The target is a YbjN domain-containing protein from Anaerotruncus.

Target sequence: MSKSYEAIKQYLDDQEWRYDYREEDEYFIMRMNMQSVDSCTCIIQLKENDDFTVYSIFPLKVAQDKLAAAAEYIARANYGLTIGNFELDFDDGELRYKATAPWKDTPVDPALIDRIVNIGFCMVDRYAPGLLSVLYGNVAPKEAIDKIENSED

Starting minibinder sequence: QTAAEAEAENQELFRELQQQPEAYYQEFMERFGDFFGGMTKEEFKGFIQFIYENNPQLHRQLMRPLREKVRERQ

Structure prediction before any mutation:
């Protein structure tokens, strides 16, 4: 097993996450509870050179007639981000946050794992209310983004 | 979760809202009110009924965290 596998497994076990590991495709999968909607799916995909990618998958598919609005919404959300970005699959409507940690030849650091995992979950939770208003409330993407980015926590 | 279990859960979530609509409305408006443009309680009830009837996955995703908060405040 790779260095990233062992470090990520130890991190997940120490945090007492309930997860599964898919050996064929080399990823961890778990459900992350959120505040805005019930949950998202978190996938930690092992990559070459001990890198890993965390996908945080929004629990609803974007309907075909809302793909363009969702695309503008996430383009506005993505602009200026330092770590990771939202992605939208126009074929099946899957919307997710992706963050990759380049880890080759660095010491094992559970703080990096913790940060990459939490960035994705937090970004999905932060932007979900605006996304829902765009998908189901006929709110313009710019208006929804402005409300999130101009509001205080 | 089976289809039958998901449908039963949706029915129970909807029934619980109908028993205390003011509490659910206040929680919804606290989280989503800025995004949905000043929705009235009657508009909220109509919206939830519409998604209950037409988008059961969205209904569960919205109603589970609302129920949790309503129960915490009781």
């Amino acid at each position: 097993m790779s260095k990233s596998y062992e470090a990520i497994k130890q991190y997940l076990d120490d945090q007492e996450w309930r997860y599964d590991y898919r050996e064929e495709d080399e990823y961890f999968i778990m459900r992350m509870n959120m505040q805005s909607v019930d949950s998202c799916t978190c996938i930690i995909q092992l990559k070459e050179n001990d890198d890993f990618t965390v996908y945080s998958i929004f629990p609803l598919k974007v309907a075909q007639d809302k793909l363009a609005a969702a695309a503008e919404y996430i383009a506005r959300a993505n602009y200026g981000l330092t770590i990771g970005n939202f992605e939208l699959d126009f074929d099946d409507g899957e919307l997710r946050y992706k963050a990759t940690a380049p880890w080759k030849d660095t010491p094992v650091d559970p703080a990096l794992i913790d940060r990459i995992v939490n960035i994705g979950f937090c970004m999905v939770d932060r932007y979900a209310p605006g996304l829902l208003s765009v998908l189901y409330g006929n709110v313009a993407p710019k208006e929804a983004i402005d409300k999130i980015e101009n509001s205080e926590d | 979760q089976t289809a039958a279990e998901a449908e039963a859960e949706n029915q129970e979530l909807f029934r619980e809202l109908q028993q205390q609509p003011e509490a659910y409305y206040q929680e919804f408006m606290e989280r989503f009110g800025d995004f949905f443009g000043g929705m009235t309680k009657e508009e909220f009830k109509g919206f939830i009924q519409f998604i209950y009837e037409n988008n059961p996955q969205l209904h569960r995703q919205l109603m589970r965290p609302l129920r949790e908060k309503v129960r915490e405040r009781q």

All structures and outcomes here are computed, and none is confirmed by experiment.

## Trial 1: D34E

Predicted binding outlook for D34E: likely neutral. In helix 2, the binder's Asp34 hydrogen-bonds through its backbone to target Lys147. Glutamate keeps both the bond and the negative charge, so the extra length seems to matter little. The starting design remains the reference.

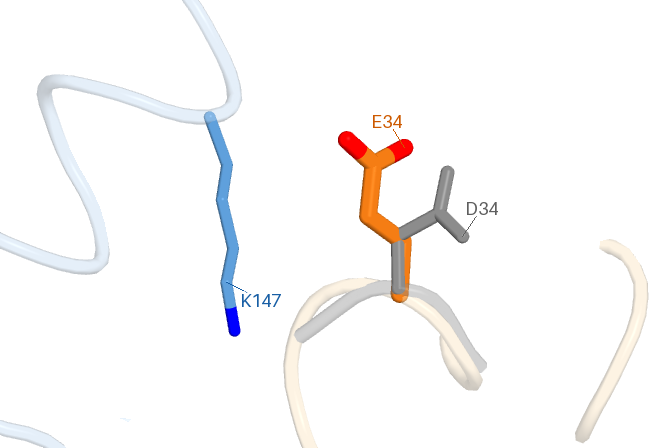
D34E beside target Lys147, with the old side chain in gray, the new one in orange and the target in blue. These views use one predicted model apiece and draw its polar contacts as dashes; the description keeps to bonds found in a majority of the models.

## Trial 2: Q61S

Following Q61S, the target is predicted to be bound far worse than by the reference. In helix 4, binder Gln61 hydrogen-bonds to the backbone of target Asp38 and rests against target Pro59. The variant has no reliable placement. Serine's shorter reach or weaker preference for helices may be responsible.

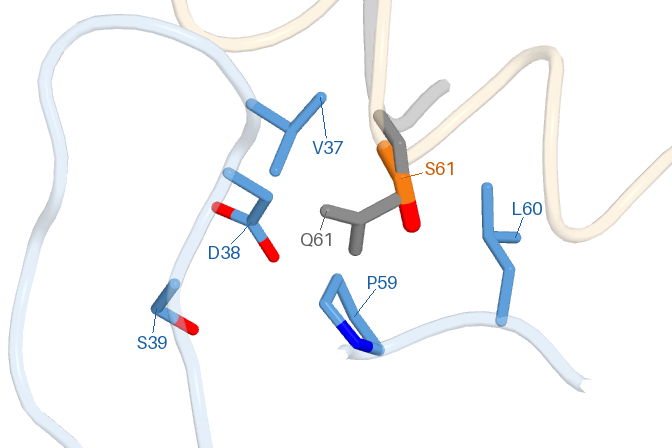
Q61S with target Asp38, Ser39 and Pro59.

## Trial 3: F35W+L58R

Given F35W+L58R, modelled binding drops sharply. Binder Phe35 lies against target Pro129, Gly130, Lys147 and Ile148, while binder Leu58 meets target Leu60 and Tyr136. No dependable complex emerges. Tryptophan may crowd the first patch, and arginine may put charge into the second, largely nonpolar one.

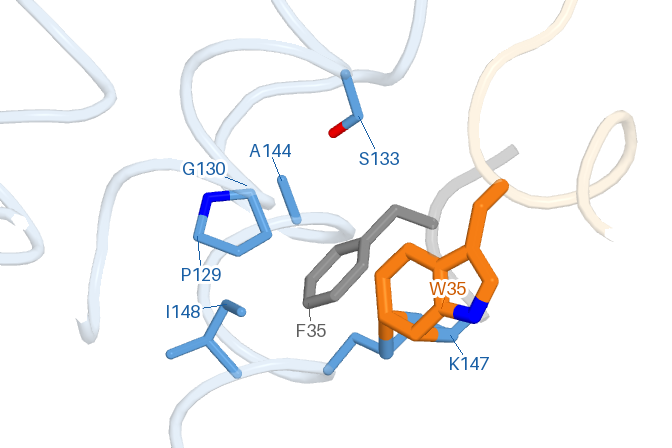
F35W with target Pro129, Gly130, Lys147 and Ile148.

## Trial 4: F32I+F47M+P65L

With F32I+F47M+P65L, the binder is expected to bind far less tightly. In the reference, Phe32 contacts target Pro129, Phe47 grazes target Tyr136, and Pro65 sits against target Val37 and Asp38. All replacements are hydrophobic, which suggests that shape matters, but the uncertain structure singles out no change.

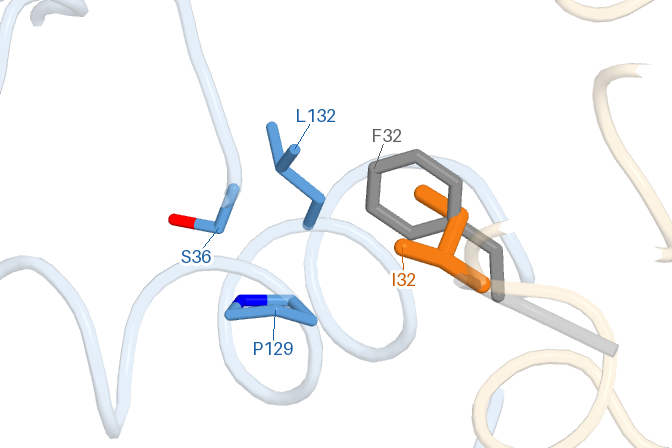
F32I with target Ser36, Pro129 and Leu132.

## Trial 5: F36L

Against the reference, F36L ranks far lower for predicted binding. Phe36, in the binder loop after helix 2, covers target Ser133 and Gly137. Such small residues may suit a broad, flat ring better than a branched leucine, though the variant cannot be placed with confidence.

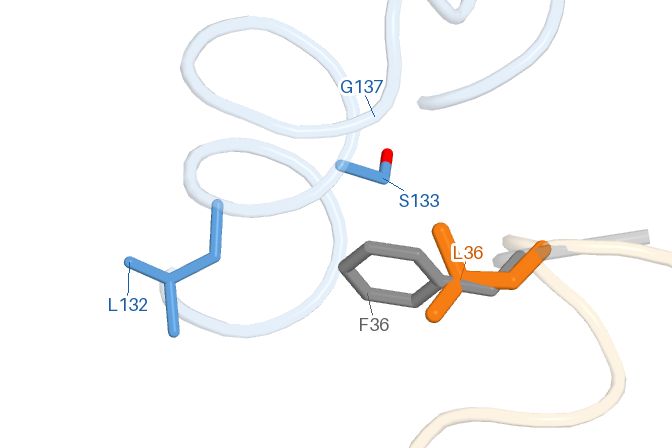
F36L with target Leu132, Ser133 and Gly137.

## Trial 6: R31A+F36L

Predicted binding outlook for R31A+F36L: likely strongly negative. The binder loses the Phe36 ring along with Arg31, which hydrogen-bonds to the backbone of target Gln35, and its placement becomes uncertain. F36L is already costly alone, so alanine's share is unknown.

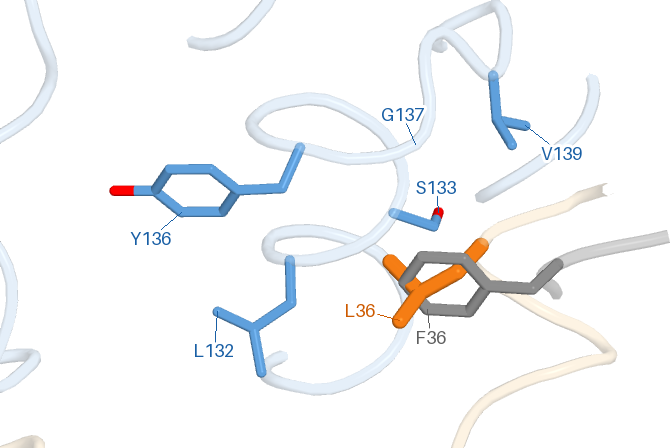
F36L with target Ser133, Tyr136, Gly137 and Val139.

## Trial 7: F32V+Q61A

Following F32V+Q61A, predicted binding is worse than the reference's. Valine offers less surface than binder Phe32 does to target Pro129, and alanine lacks the amide that binder Gln61 presents to target Asp38. The complex is poorly defined, and either change could explain the loss.

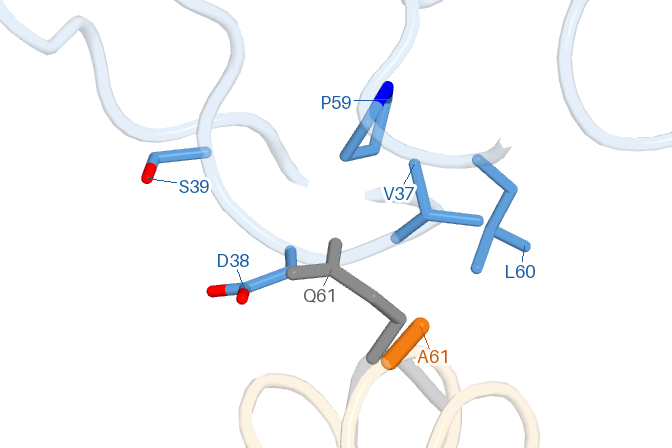
Q61A with target Val37, Asp38 and Pro59.

## Trial 8: F32S+D34W+F35K

Given F32S+D34W+F35K, computed binding falls steeply, leaving no trustworthy arrangement. Both binder rings on target Pro129 give way to polar side chains, and a bulky tryptophan replaces the aspartate near target Lys147. Losing the nonpolar face of helix 2 is a plausible cause.

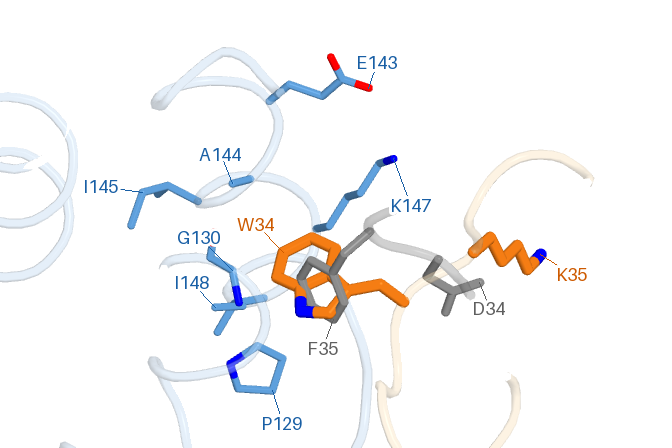
F35K and D34W, laid onto the reference pose, with target Pro129, Lys147 and Ile148.

## Trial 9: R31S

With R31S, the binder is expected to bind much less tightly, and its position is unresolved. Serine is probably too short to reproduce the hydrogen bond from binder Arg31 to the backbone of target Gln35. Here the cost belongs to position 31 alone.

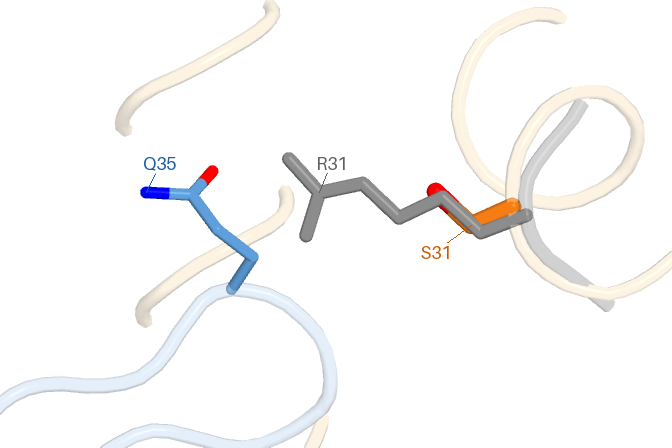
R31S, laid onto the reference pose, with target Gln35.

## Trial 10: D34E+P65F

Compared with the reference, D34E+P65F ranks far lower for modelled binding. D34E is neutral alone, so suspicion falls on P65F. The binder's compact Pro65 fits against target Val37 and Asp38, where phenylalanine may lack room, although no reliable structure confirms this.

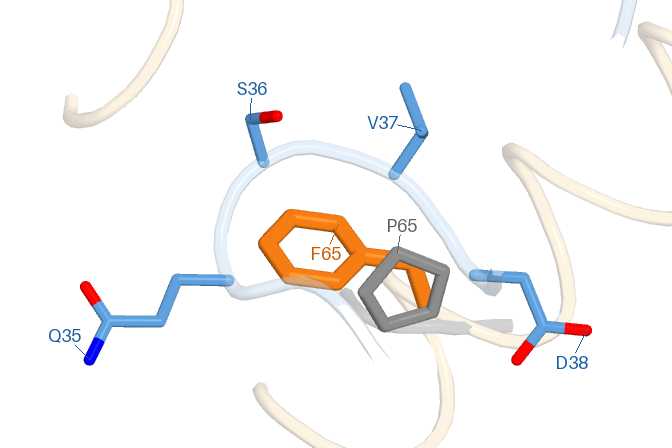
P65F with target Ser36, Val37 and Asp38.

## Trial 11: D34E+N55D

Predicted binding outlook for D34E+N55D: likely strongly positive. Binder Glu34 keeps the backbone bond to target Lys147. In a binder loop, Asn55 only brushes target Tyr136, and Asp55 lightly touches target Leu60 as well. Elsewhere, binder Ile51 gains contact with target Tyr136, and binder Leu58 with target Leu132.

Since D34E alone is neutral, N55D probably drives the gain, perhaps by settling the loop so that the flanking helices fit more closely. Both changes enter the reference.

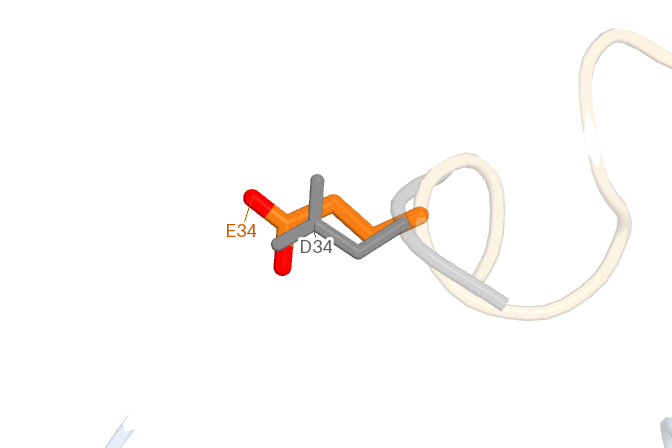
D34E, with no target residue near enough to be drawn.

## Trial 12: G37P+Q61A+E68R

Following G37P+Q61A+E68R, the target is predicted to be bound better than by the reference. Binder Ala61 gives up glutamine's side-chain hydrogen bonds to target Asp38 and Ser39, but keeps the backbone bond to Asp38 and nestles against target Val37 and Pro59. The amide therefore seems dispensable here. Binder Pro37 skims target Lys147, whereas glycine has no steady contact, and neither residue at binder position 68 holds one.

Binder Asp55 and Leu58 gain hydrogen bonds to the backbones of target Lys61 and Pro59, respectively, while binder Phe32 loses touch with target Leu132. No single change can take the credit, and all three carry forward.

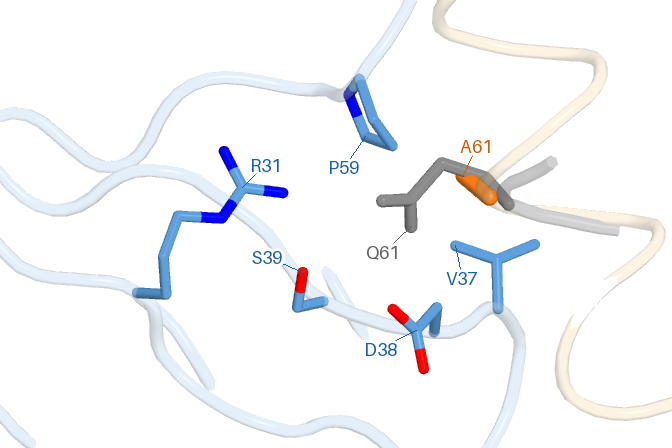
Q61A with target Val37, Asp38, Ser39 and Pro59.

## Trial 13: F35Y+F50V

Given F35Y+F50V, predicted binding stays about level. Binder Tyr35 keeps the ring's contacts with target Pro129, Lys147 and Ile148, though not Gly130. In helix 3, binder Val50 reaches target Tyr136 just as Phe50 does. The largely preserved packing may explain the tie, and the reference is unchanged.

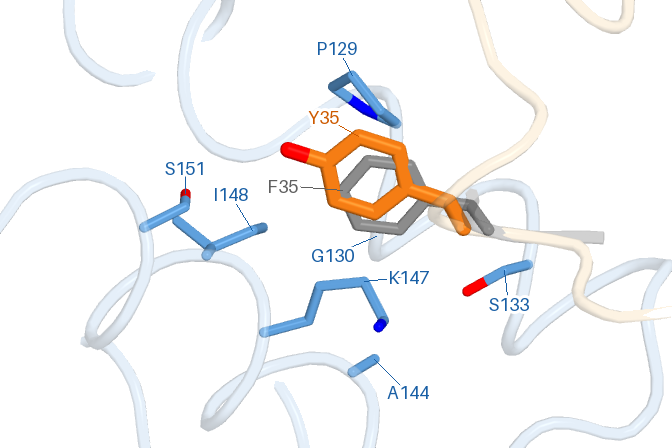
F35Y with target Pro129, Gly130, Lys147 and Ile148.

## Trial 14: L58I+R64Q

With L58I+R64Q, far weaker binding is expected, and the complex is ill-defined. Isoleucine's branching may disturb the fit of binder Leu58 among target Leu60, Leu132 and Tyr136. Neutral glutamine cannot keep binder Arg64's salt bridge to target Asp38. The two effects remain inseparable.

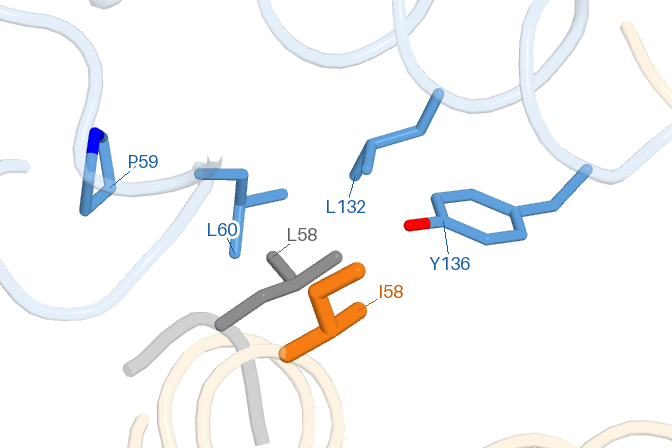
L58I with target Pro59, Leu60, Leu132 and Tyr136.

## Trial 15: F32Y+A61N

Set against the reference, F32Y+A61N ranks far lower for predicted binding. Binder Phe32 rests on target Ser36 and Pro129, and binder Ala61 on target Val37 and Pro59. Both changes add bulk and polarity that these spots may not accommodate, but the new contacts cannot be read reliably.

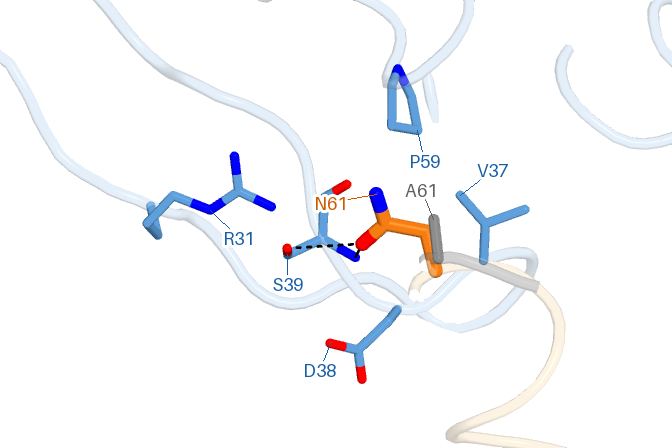
A61N with target Val37, Asp38 and Pro59.

## Trial 16: F47M

Predicted binding outlook for F47M: likely positive. In the binder's helix 3, Phe47 and Met47 both lean on target Tyr136, so the contacts do not explain the gain. Flexible methionine may follow the ring more closely. Its presence in trial 4 now looks less suspect, and F47M joins the reference.

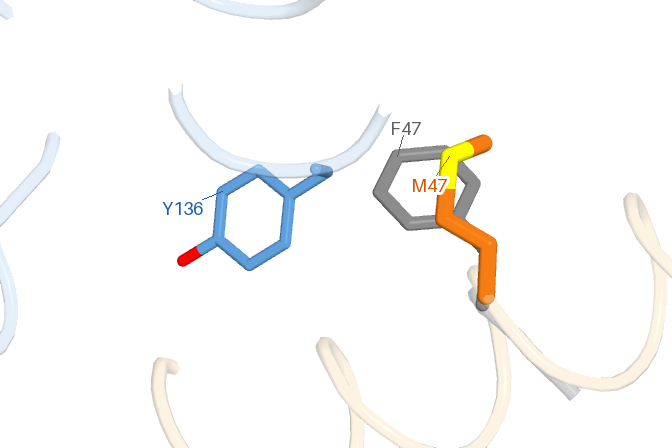
F47M with target Tyr136.

## Trial 17: Q57V

Following Q57V, the target is predicted to be bound about as well as by the reference. Binder Gln57 and Val57 both lie against target Pro59, a contact that apparently needs no amide. The reference keeps glutamine.

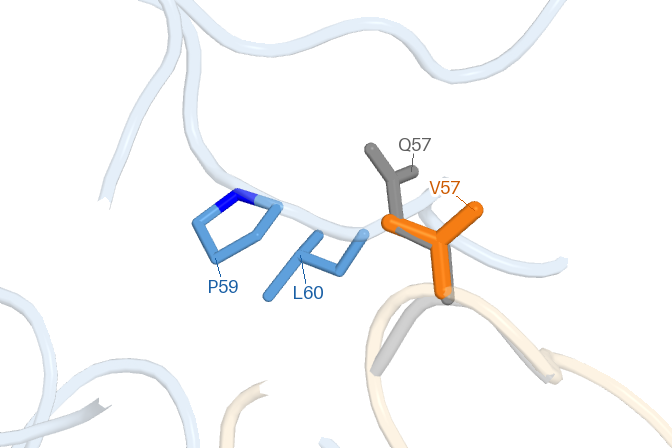
Q57V with target Pro59 and Leu60.

## Trial 18: F35L+A61L+P65M

Given F35L+A61L+P65M, modelled binding drops heavily, and no convincing complex forms. The binder loses its ring between target Pro129 and Ile148, while larger side chains replace its Ala61 and Pro65 near target Asp38. Lost aromatic surface, crowding or both could be responsible.

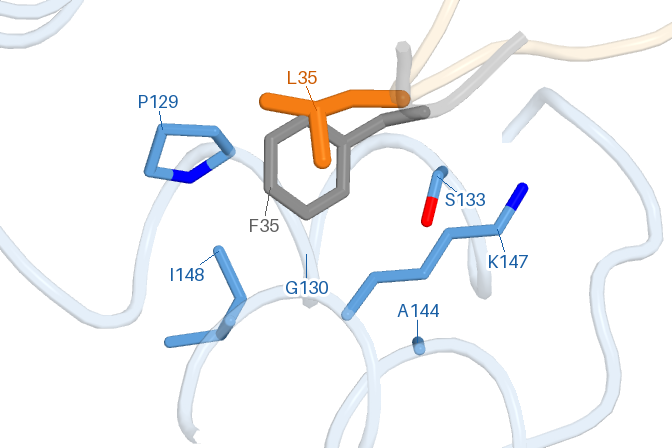
F35L with target Pro129, Gly130, Lys147 and Ile148.

## What the predictions favor

The best design comes from trial 16 and carries D34E+G37P+F47M+N55D+Q61A+E68R. Its interface is confidently modelled, and its predicted binding is far better than the start's.

Final sequence: QTAAEAEAENQELFRELQQQPEAYYQEFMERFGEFFPGMTKEEFKGMIQFIYENDPQLHRALMRPLRRKVRERQ

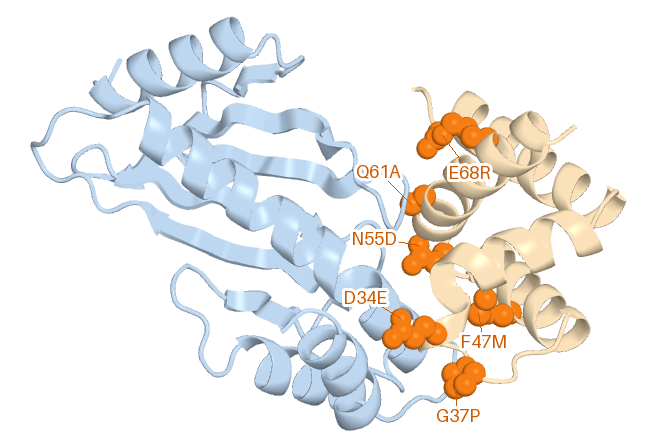
The final complex, with the target pale blue, the binder pale orange and side chains that differ from the start as orange spheres.

Around binder helix 2, the predictions favor Arg31 reaching the backbone of target Gln35, and aromatic rings at 32, 35 and 36 covering the target surface around Pro129, Ser133 and Ile148. Binder position 34 accepts either acidic residue, and tyrosine appears tolerable at 35.

Target Tyr136 is best met by nonpolar binder residues: Met47, Ile51, Leu58 and phenylalanine or valine at 50. Aspartate is favored in the binder's neighboring loop at 55, while 57 takes glutamine or valine.

Along binder helix 4, compact Ala61 and Pro65 suit the target loops bearing Val37, Asp38 and Pro59. Binder Arg64 forms a salt bridge with target Asp38, joined by Arg68 in the final model.

The clearest changes to avoid are serine at binder position 31 or 61 and leucine at 36. On evidence from combined changes only, the predictions also disfavor replacing binder Phe32, Leu58 or Arg64, putting tryptophan or a nonaromatic residue at 35, using leucine or asparagine at 61, and adding bulk at 65.